# A nanobody against a cupin barrel: the arginine strand and its surroundings

An arginine on a barrel strand is the most distinctive feature of this site. It offers a positive charge, with a histidine loop close by and a greasy patch within reach. A binder here has to satisfy charge and grease side by side.

The target is a cupin 2 conserved barrel domain-containing protein from Nocardiaceae, and the sequence shown may be one domain of it. Cupins take their name from their small barrel fold. The binder is a nanobody, a single antibody domain that usually binds through three loops, CDR1, CDR2 and CDR3. The structures and binding outcomes on this page all come from computation; none has been measured.

Target sequence: MTAIARHRLAHARSAPSGRSAETVYGGHEHRLRQTLIALTPGRRLADVPIHGEATVYIMCGRVRLTCRDSHDDAVAGDLVTIPAAHPPRVEALVESVLVLTVAKPS

Starting binder sequence: EVQLVESGGGLVQTGDSLRLSCAASGSTGEFLSMAWFRQAPGKQRELVARVYLYGRTEYADFAKVRFTISRDTAKQTVYLQMSSLRPEDTAVYYCAVFDPFNDYWGQGTQVTVSS

Backbone model:
Amino acid sequence: MTAIARHRLAHARSAPSGRSAETVYGGHEHRLRQTLIALTPGRRLADVPIHGEATVYIMCGRVRLTCRDSHDDAVAGDLVTIPAAHPPRVEALVESVLVLTVAKPS
Amino acid sequence: EVQLVESGGGLVQTGDSLRLSCAASGSTGEFLSMAWFRQAPGKQRELVARVYLYGRTEYADFAKVRFTISRDTAKQTVYLQMSSLRPEDTAVYYCAVFDPFNDYWGQGTQVTVSS
């Protein structure tokens, strides 16, 4: 686990939400945004819909992707697409660090 | 639903100071960035200043000396202290914030600097 991932996870452990985030790239003037997100077990990636196309790279840990009646798991090294129409719920099963990439609509 | 409330704009004279404020509400998490943009008539909207969650700031060249951005994370409020105002600073100033998932924009507040 890289030093930046360990640092972000340490912040998540002490945060009331059990989540911690830091901008890797982006701003309002850029269409692309990348965010490093650390989650403690049981925490979700997002509580609100993501407006735009997105991917999630699992830097470390394990997450569960749930769509209605089905689920699948993703682990370190996996890159997951997040469809805008019916995005899955993404939940950390263990301490996890993700890179969320969002391509904002024009 | 995130809402942004801007205040502090108005009509002032060359050399005056103004302080803009923007309060954000309705967020379920922390904003990663809070920023001010401006748009003068007939021009494209441009970044004035941005402050990140952990305190790093970015300024446009025209703002580096005369303007100061700050945030109060507990109140989810961003401020722009503008000093030594000039007529070319006349614009609508927009508050902008983002979280990991979405961008949010205010309605804008007019700043007019007369000579």
């Amino acid at each position: 686990m890289t030093a930046i991932a360990r640092h972000r996870l340490a912040h998540a452990r002490s945060a009331p939400s059990g989540r911690s985030a830091e901008t890797v790239y982006g701003g309002h003037e850029h269409r692309l945004r990348q965010t490093l997100i650390a989650l403690t077990p049981g925490r979700r990636l997002a509580d609100v819909p993501i407006h735009g196309e997105a991917t999630v790279y699992i830097m470390c840990g394990r997450v569960r992707l749930t769509c209605r009646d089905s689920h699948d798991d993703a682990v370190a090294g996996d890159l997951v697409t997040i469809p805008a129409a019916h995005p899955p719920r993404v939940e950390a099963l263990v301490e996890s660090v993700l890179v969320l990439t969002v391509a904002k609509p024009s | 639903e995130v809402q942004l409330v801007e205040s502090g704009g108005g009509l002032v004279q060359t050399g005056d100071s103004l302080r803009l404020s923007c309060a954000a509400s309705g967020s379920t998490g922390e904003f990663l960035s809070m920023a001010w943009f401006r748009q003068a008539p007939g021009k494209q909207r441009e970044l004035v200043a941005r402050v990140y969650l952990y305190g790093r700031t970015e300024y446009a060249d025209f703002a580096k000396v005369r303007f100061t951005i700050s945030r109060d994370t507990a109140k989810q409020t961003v401020y722009l202290q503008m000093s030594s105002l000039r007529p070319e600073d006349t614009a609508v100033y927009y508050c902008a914030v983002f979280d990991p998932f979405n961008d949010y924009w205010g309605q804008g507040t007019q700043v007019t600097v007369s000579s």

Both chains are numbered sequentially from their first residue, so the binder does not follow an antibody numbering scheme. The arginine is target R33. The loop beside it holds G27, H28 and E29, and the greasy patch includes L45, A46, V48, I50 and L100. A21, E22, T23, T35 and I37 lie on strands, R8 on a helix, and K104 in a loop.

The starting binder has no reliably predicted placement on the target. Each trial changes the working design, which is replaced only when a variant is predicted to do better.

## CDR3 tip and the first two loops

Trial 1 makes the mutations P100S and F101L, both in the binder's CDR3. In the P100S, F101L variant, the binder's hold on the target is predicted to be weaker. Neither the old residues nor the new ones have a dependable placement, so contacts cannot explain the result. Serine is more polar than proline, and leucine lacks phenylalanine's aromatic ring, so a loss of greasy surface is one possible reason. The starting binder remains the working design.

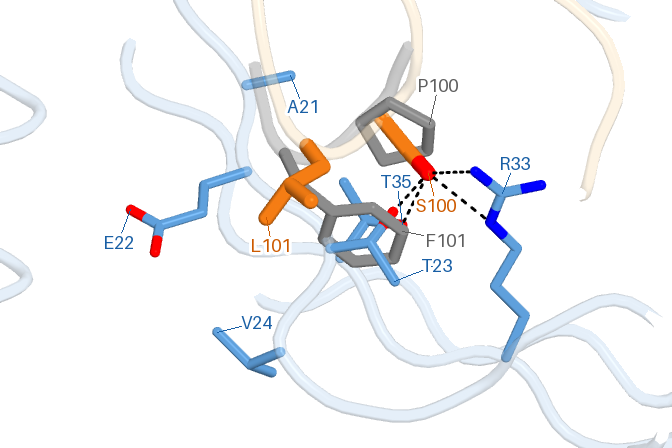
Close-up of P100S and F101L, with the old binder laid onto the new pose: old side chains gray, new ones orange, and target residues, including A21, T23, R33 and T35, blue. Only one of the repeated predictions is pictured each time, with dashes for its possible hydrogen bonds; some don't hold up in repeat predictions, and the text doesn't count them.

Trial 2 combines T28Q and L32V in CDR1 with R50N in CDR2. T28Q, L32V, R50N likely makes the binder, relative to the working design, a looser binder, by prediction. Again no placement is trustworthy before or after. R50N removes a positive charge and L32V trims a greasy side chain, and either could matter, but nothing here separates them. The working design stays as it was.

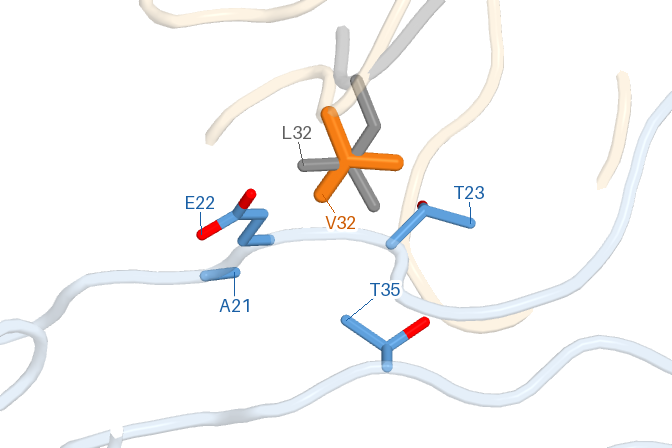
Close-up of L32V, with target residues A21, E22, T23 and T35 drawn.

Trial 3 takes Y54F in CDR2 together with F101Y and D103E in CDR3. With Y54F, F101Y, D103E, this binder is predicted to grip the target worse. The first two mutations are mirror images: one removes an aromatic hydroxyl and the other adds one. D103E keeps the negative charge but lengthens the side chain. With no settled pose, the contacts do not say which change hurts. The working design is kept.

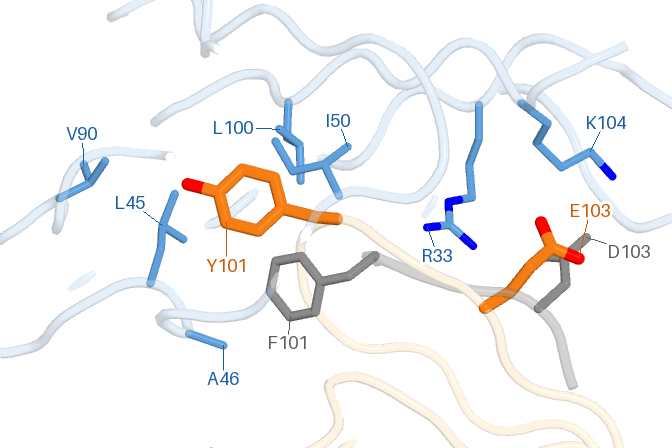
Close-up of F101Y and D103E, with target residues including R33, L45, A46, L100 and K104 drawn.

Trial 4 repeats D103E, this time beside Y54R. The Y54R, D103E mutant should, by prediction, bind the target less avidly than the working design. Y54R trades an aromatic ring for a positive charge, a drastic change of chemistry. D103E is now in two weaker variants, but with a partner each time, so its own effect remains open. There are still no reliable contacts to consult, and the working design does not change.

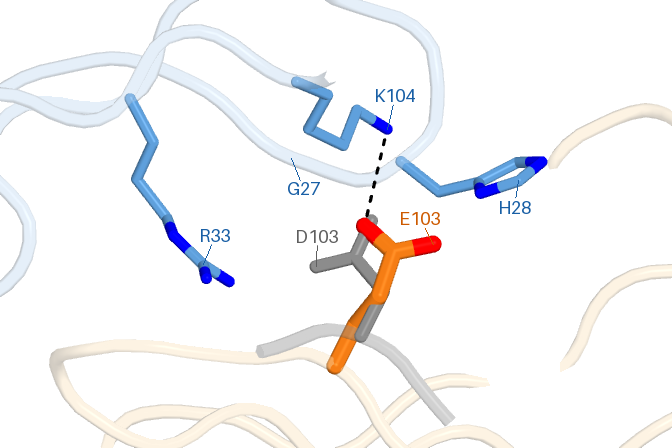
Close-up of D103E, with target residues G27, H28, R33 and K104 drawn.

Trial 5 brings T28D and L32S in CDR1 and F101I in CDR3. In the T28D, L32S, F101I variant, the binder's hold on the target is predicted to be weaker. L32S replaces grease with a small polar group, and F101I gives up an aromatic ring. Less greasy surface may be part of the cause, though the contacts are too uncertain to show it. The starting binder is still the working design.

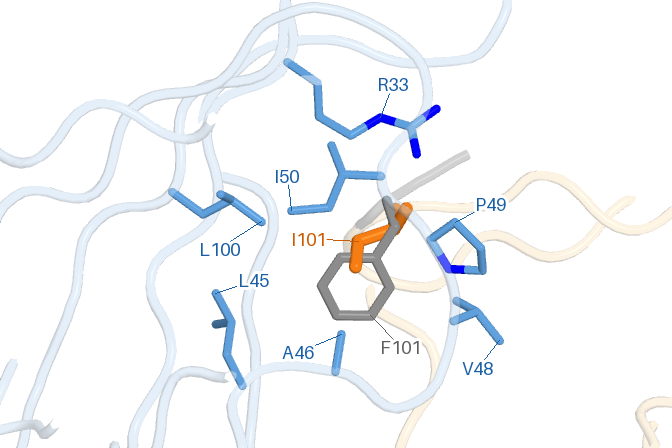
Close-up of F101I, with target residues including R33, L45, A46, I50 and L100 drawn.

## The histidine loop and the arginine strand

Trial 6 makes E30D in CDR1, L53R in CDR2 and F98D in CDR3. E30D, L53R, F98D likely makes the binder, relative to the working design, a far tighter binder, by prediction. The binder now has a confident modelled pose. The side chain of R53 hydrogen-bonds to the backbone of target A21, and D98 lies against target H28, while D30 has no lasting contact. Two greasy side chains have become charged ones, which plausibly suits this polar part of the target, but the three mutations cannot be credited separately. This variant becomes the working design.

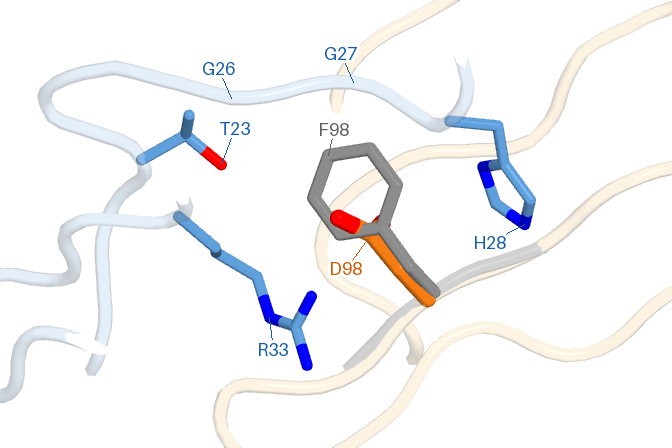
Close-up of F98D, with target residues T23, G26, G27, H28 and R33 drawn.

Trial 7 changes two CDR3 residues, V97F and D103N. With V97F, D103N, this binder is predicted to grip the target far worse. The backbone of residue 97 hydrogen-bonds to target H28 with either side chain. D103 touches target H28 and K104 and forms salt bridges with R33 and K104. N103 keeps the touching contacts but has only a hydrogen bond to R33. Asparagine is neutral, so the lost charge pairing is a likely reason, although the bulk of F97 may contribute. The working design from trial 6 stands.

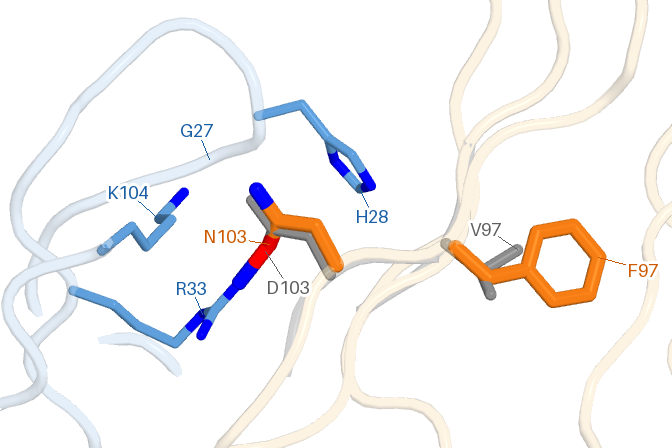
Close-up of V97F and D103N, with target residues G27, H28, R33 and K104 drawn.

Trial 8 joins Y54R in CDR2 to D98E and P100Y in CDR3. The Y54R, D98E, P100Y mutant should, by prediction, bind the target far less avidly than the working design. Y54 hydrogen-bonds to target R8 and to the backbone of A21, and rests against E22. R54 gains a salt bridge with E22 but puts its positive charge near that of R8, a probable penalty. E98 still touches target H28 and adds a salt bridge with R33, while residue 100 moves from T35 to A21 and I37. Elsewhere, D30 gains a salt bridge with target R19, but L32 leaves E22, Y52 leaves T23, and R53 loses its bond to A21. The working design is unchanged.

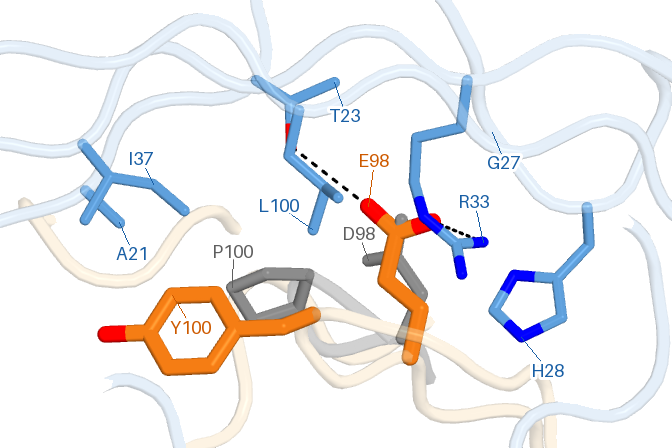
Close-up of D98E and P100Y, with target residues including A21, H28, R33 and I37 drawn.

Trial 9 makes A96F and D99G, both in CDR3. In the A96F, D99G variant, the binder's hold on the target is predicted to be much weaker. Residue 96 touches target H28 before and after. The backbone of D99 hydrogen-bonds to target R33, and G99 keeps only a faint contact with R33 and T23. The whole pose shifts: L32 leaves target A21, E22 and T35 for T23, D98 gains a bond to the backbone of G27, and P100 meets A21. Phenylalanine is far bulkier than alanine, so crowding may drive the shift, but glycine's flexibility could too. The working design is retained.

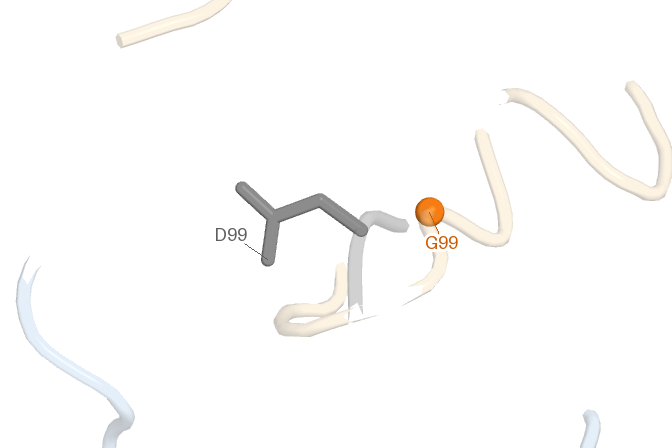
Close-up of D99G, with no target residue close enough to be drawn.

Trial 10 sets R53L in CDR2 beside D98W and P100I in CDR3. R53L, D98W, P100I likely makes the binder, relative to the working design, a far looser binder, by prediction. Before the change, R53 bonds to the backbone of target A21, D98 lies against H28, and P100 against T35. Afterwards no placement can be trusted. The variant swaps two charged side chains for greasy ones, the reverse of trial 6 in character, and that may be why the pose dissolves. The working design carries on.

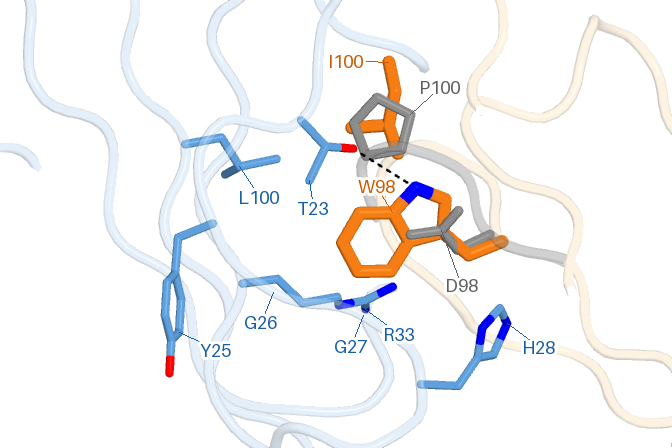
Close-up of D98W and P100I, with target residues including T23, H28, R33 and L100 drawn.

## The salt bridge to E29 and the greasy patch

Trial 11 pairs R50W in CDR2 with V97N and F101M in CDR3. With R50W, V97N, F101M, this binder is predicted to grip the target far worse. R50 forms a salt bridge with target E29, the backbone of V97 bonds to H28, and F101 fills in against A46, V48, I50 and L100 while its backbone bonds to R33. None of this survives in a reliable form. Tryptophan carries no charge to pair with E29, which is one likely loss; methionine's lack of a ring may be another. The working design stays.

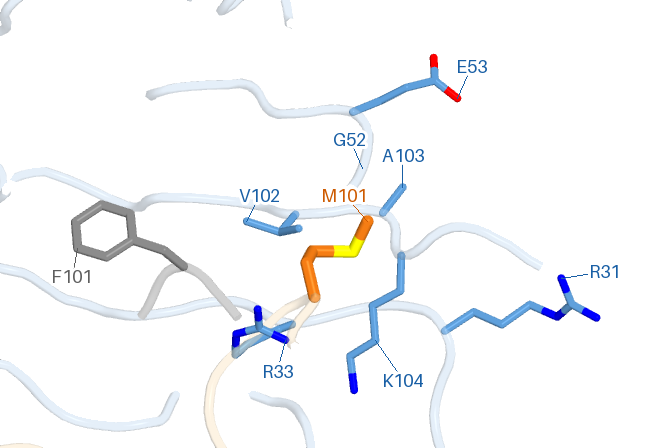
Close-up of F101M, with the variant laid onto the earlier design's pose and target residues including R31, R33, E53 and K104 drawn.

Trial 12 makes D99N and N102Q in CDR3. The D99N, N102Q mutant should, by prediction, bind the target more avidly than the working design. The contacts do not obviously explain this. Residue 99 gives up its backbone bond to target R33 and keeps only a faint contact there. The side chain of N102 bonds to the backbones of P49 and H51 and to H51 itself, whereas Q102 bonds only to the backbone of P49. The backbone of F101 switches its hydrogen bond from R33 to the backbone of H51. The benefit belongs to the pair, which now forms part of the working design.

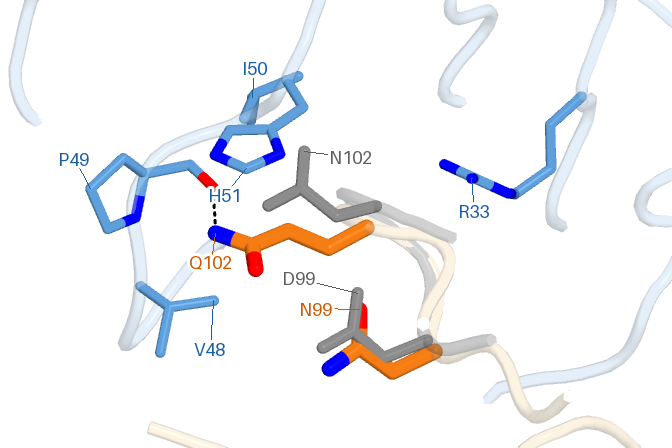
Close-up of D99N and N102Q, with target residues R33, V48, P49, I50 and H51 drawn.

Trial 13 combines R53S in CDR2 with F101I and D103G in CDR3. In the R53S, F101I, D103G variant, the binder's hold on the target is predicted to be much weaker. The working design has R53 bonded to the backbone of target A21, F101 set against the greasy patch from L45 to L100, and D103 paired with R33 and K104. The variant has no dependable pose. Glycine has no side chain with which to pair those two positive charges, a plausible contributor among three changes. The working design remains that of trial 12.

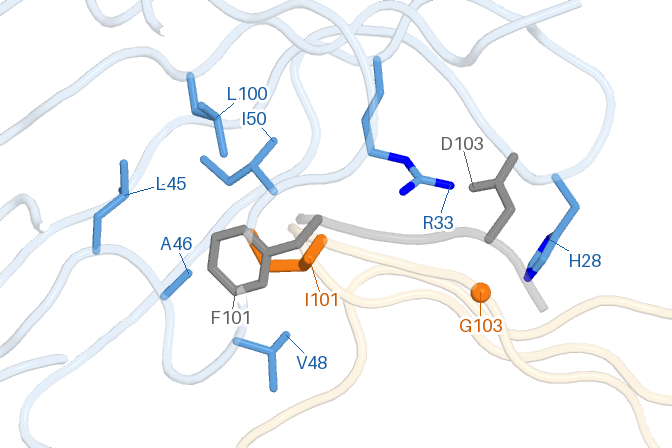
Close-up of F101I and D103G, with target residues including H28, R33, A46, I50 and L100 drawn.

## The CDR2 tyrosine and its CDR3 neighbors

Trial 14 makes Y54W in CDR2 and Q102L in CDR3. Y54W, Q102L likely makes the binder, relative to the working design, a far looser binder, by prediction. Y54 hydrogen-bonds to target R8 and the backbone of A21 and rests against R8 and E22; Q102 bonds to the backbone of P49. The variant loses its trusted placement. Leucine's side chain cannot hydrogen-bond, so the link to P49 has no replacement, while tryptophan is aromatic but larger and without tyrosine's hydroxyl. The working design holds.

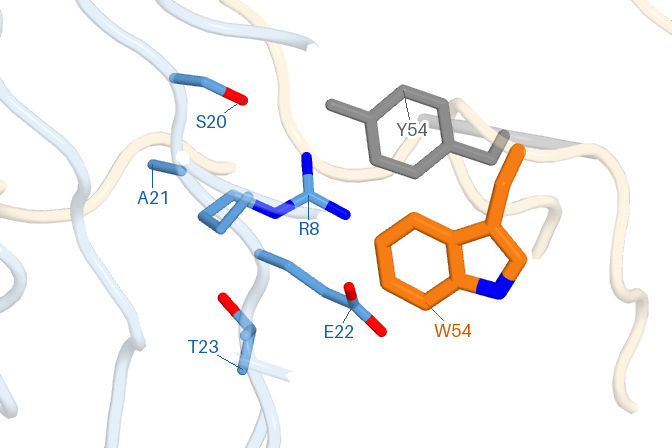
Close-up of Y54W, with target residues R8, S20, A21, E22 and T23 drawn.

Trial 15 changes Y54S in CDR2 and F101L and D103S in CDR3. With Y54S, F101L, D103S, this binder is predicted to grip the target far worse. All three positions have contacts to lose: Y54 at target R8, A21 and E22, F101 at the greasy patch and the H51 backbone, D103 at H28, R33 and K104. No reliable pose remains. Serine is small and neutral, so it offers neither tyrosine's ring nor aspartate's charge, which fits the loss without ranking the three. The working design is unaltered.

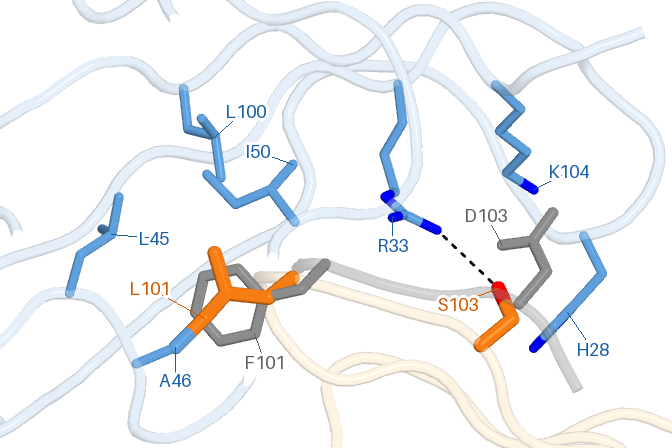
Close-up of F101L and D103S, with target residues including H28, R33, L45, L100 and K104 drawn.

Trial 16 puts Y54L in CDR2 with P100Y in CDR3. The Y54L, P100Y mutant should, by prediction, bind the target far less avidly than the working design. P100 rests against target T35 and I37, and its backbone bonds to R33; Y54 holds R8, E22 and A21 as before. The confident pose disappears. Leucine is greasy but cannot make tyrosine's hydrogen bonds, a likely part of the cost, and the larger Y100 may add to it. The working design is kept.

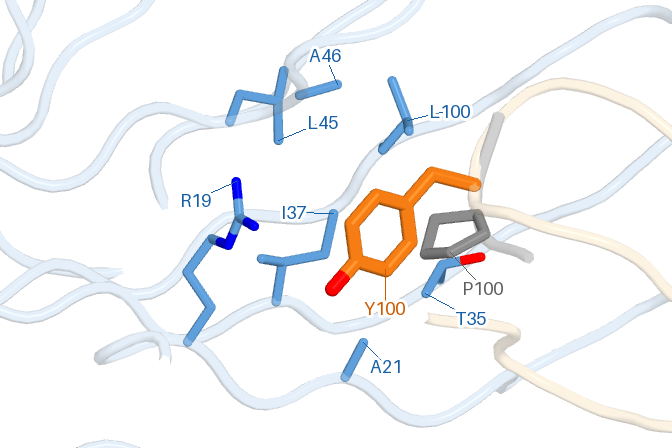
Close-up of P100Y, with target residues including R19, A21, T35, I37 and L100 drawn.

Trial 17 makes N99D, P100I and Q102N, all in CDR3. In the N99D, P100I, Q102N variant, the binder's hold on the target is predicted to be much weaker. N99D and Q102N undo trial 12, so this binder is the trial 6 design plus P100I. Residue 99 keeps only a faint contact with target R33. I100 touches A21 and I37 but loses T35 and the backbone bond to R33. N102 bonds to H51 and its backbone rather than to P49, and the backbone bond of F101 returns to R33. Since undoing trial 12 should cost less than this, P100I probably does harm of its own; isoleucine's different shape may fit poorly. The working design does not change.

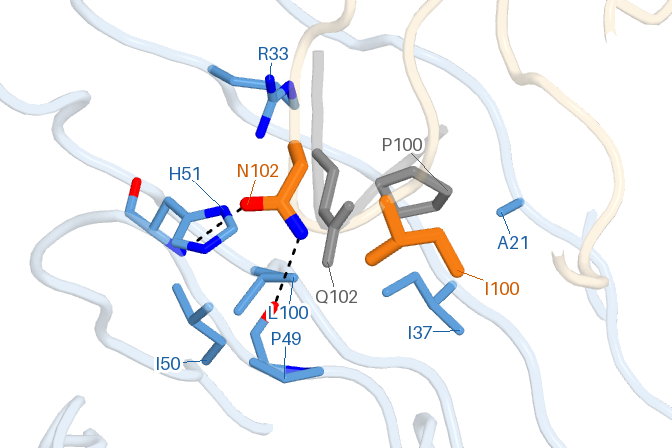
Close-up of P100I and Q102N, with target residues including A21, R33, I37, P49 and H51 drawn.

The best design overall is therefore the one from trial 12, predicted to bind far better than the starting binder. It carries E30D, L53R, F98D, D99N and N102Q.

Final binder sequence: EVQLVESGGGLVQTGDSLRLSCAASGSTGDFLSMAWFRQAPGKQRELVARVYRYGRTEYADFAKVRFTISRDTAKQTVYLQMSSLRPEDTAVYYCAVDNPFQDYWGQGTQVTVSS

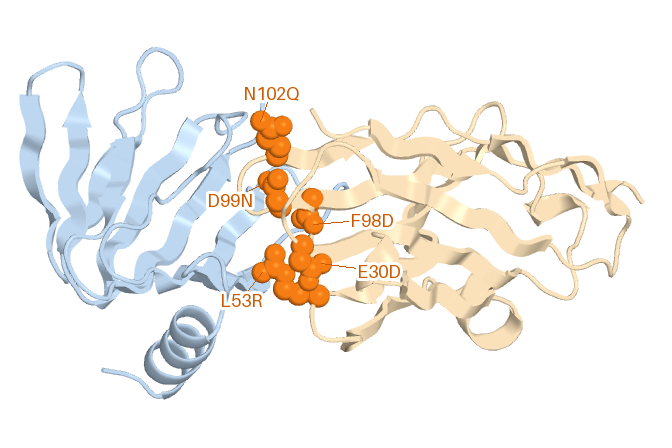
The whole final complex, with the target pale blue, the binder pale orange, and the side chains that differ from the start shown as orange spheres.

## What this target wants from a binder

The predictions favor a negative charge facing target R33 and K104. D103 fills that role, and glutamate, asparagine, glycine and serine all appear only in weaker variants, though always with other mutations. D98 also serves the positive side of the site, touching H28 and pairing with R33 in the final model. A large greasy residue at 98 is best avoided.

The greasy patch seems to want an aromatic residue without a hydroxyl. F101 fills it, and leucine, isoleucine, methionine and tyrosine never improve the prediction, although none is tested alone. Beside it, P100 is worth keeping: serine, tyrosine and isoleucine all accompany losses, and the evidence against isoleucine is the clearest.

In CDR2, Y54 combines a ring with hydrogen bonding at target R8, A21 and E22, and no substitute tried there comes out ahead. Arginine is a poor choice so close to R8. A positive charge at R50 suits target E29, and R53 reaches the backbone of A21.

At 99 and 102, asparagine with glutamine is the favored pair, for reasons the contacts leave unclear. Leucine at 102 is unpromising, since it cannot hydrogen-bond to P49. Near H28, small residues at 96 and 97 are the cautious choice, because phenylalanine at either position appears only in much weaker variants.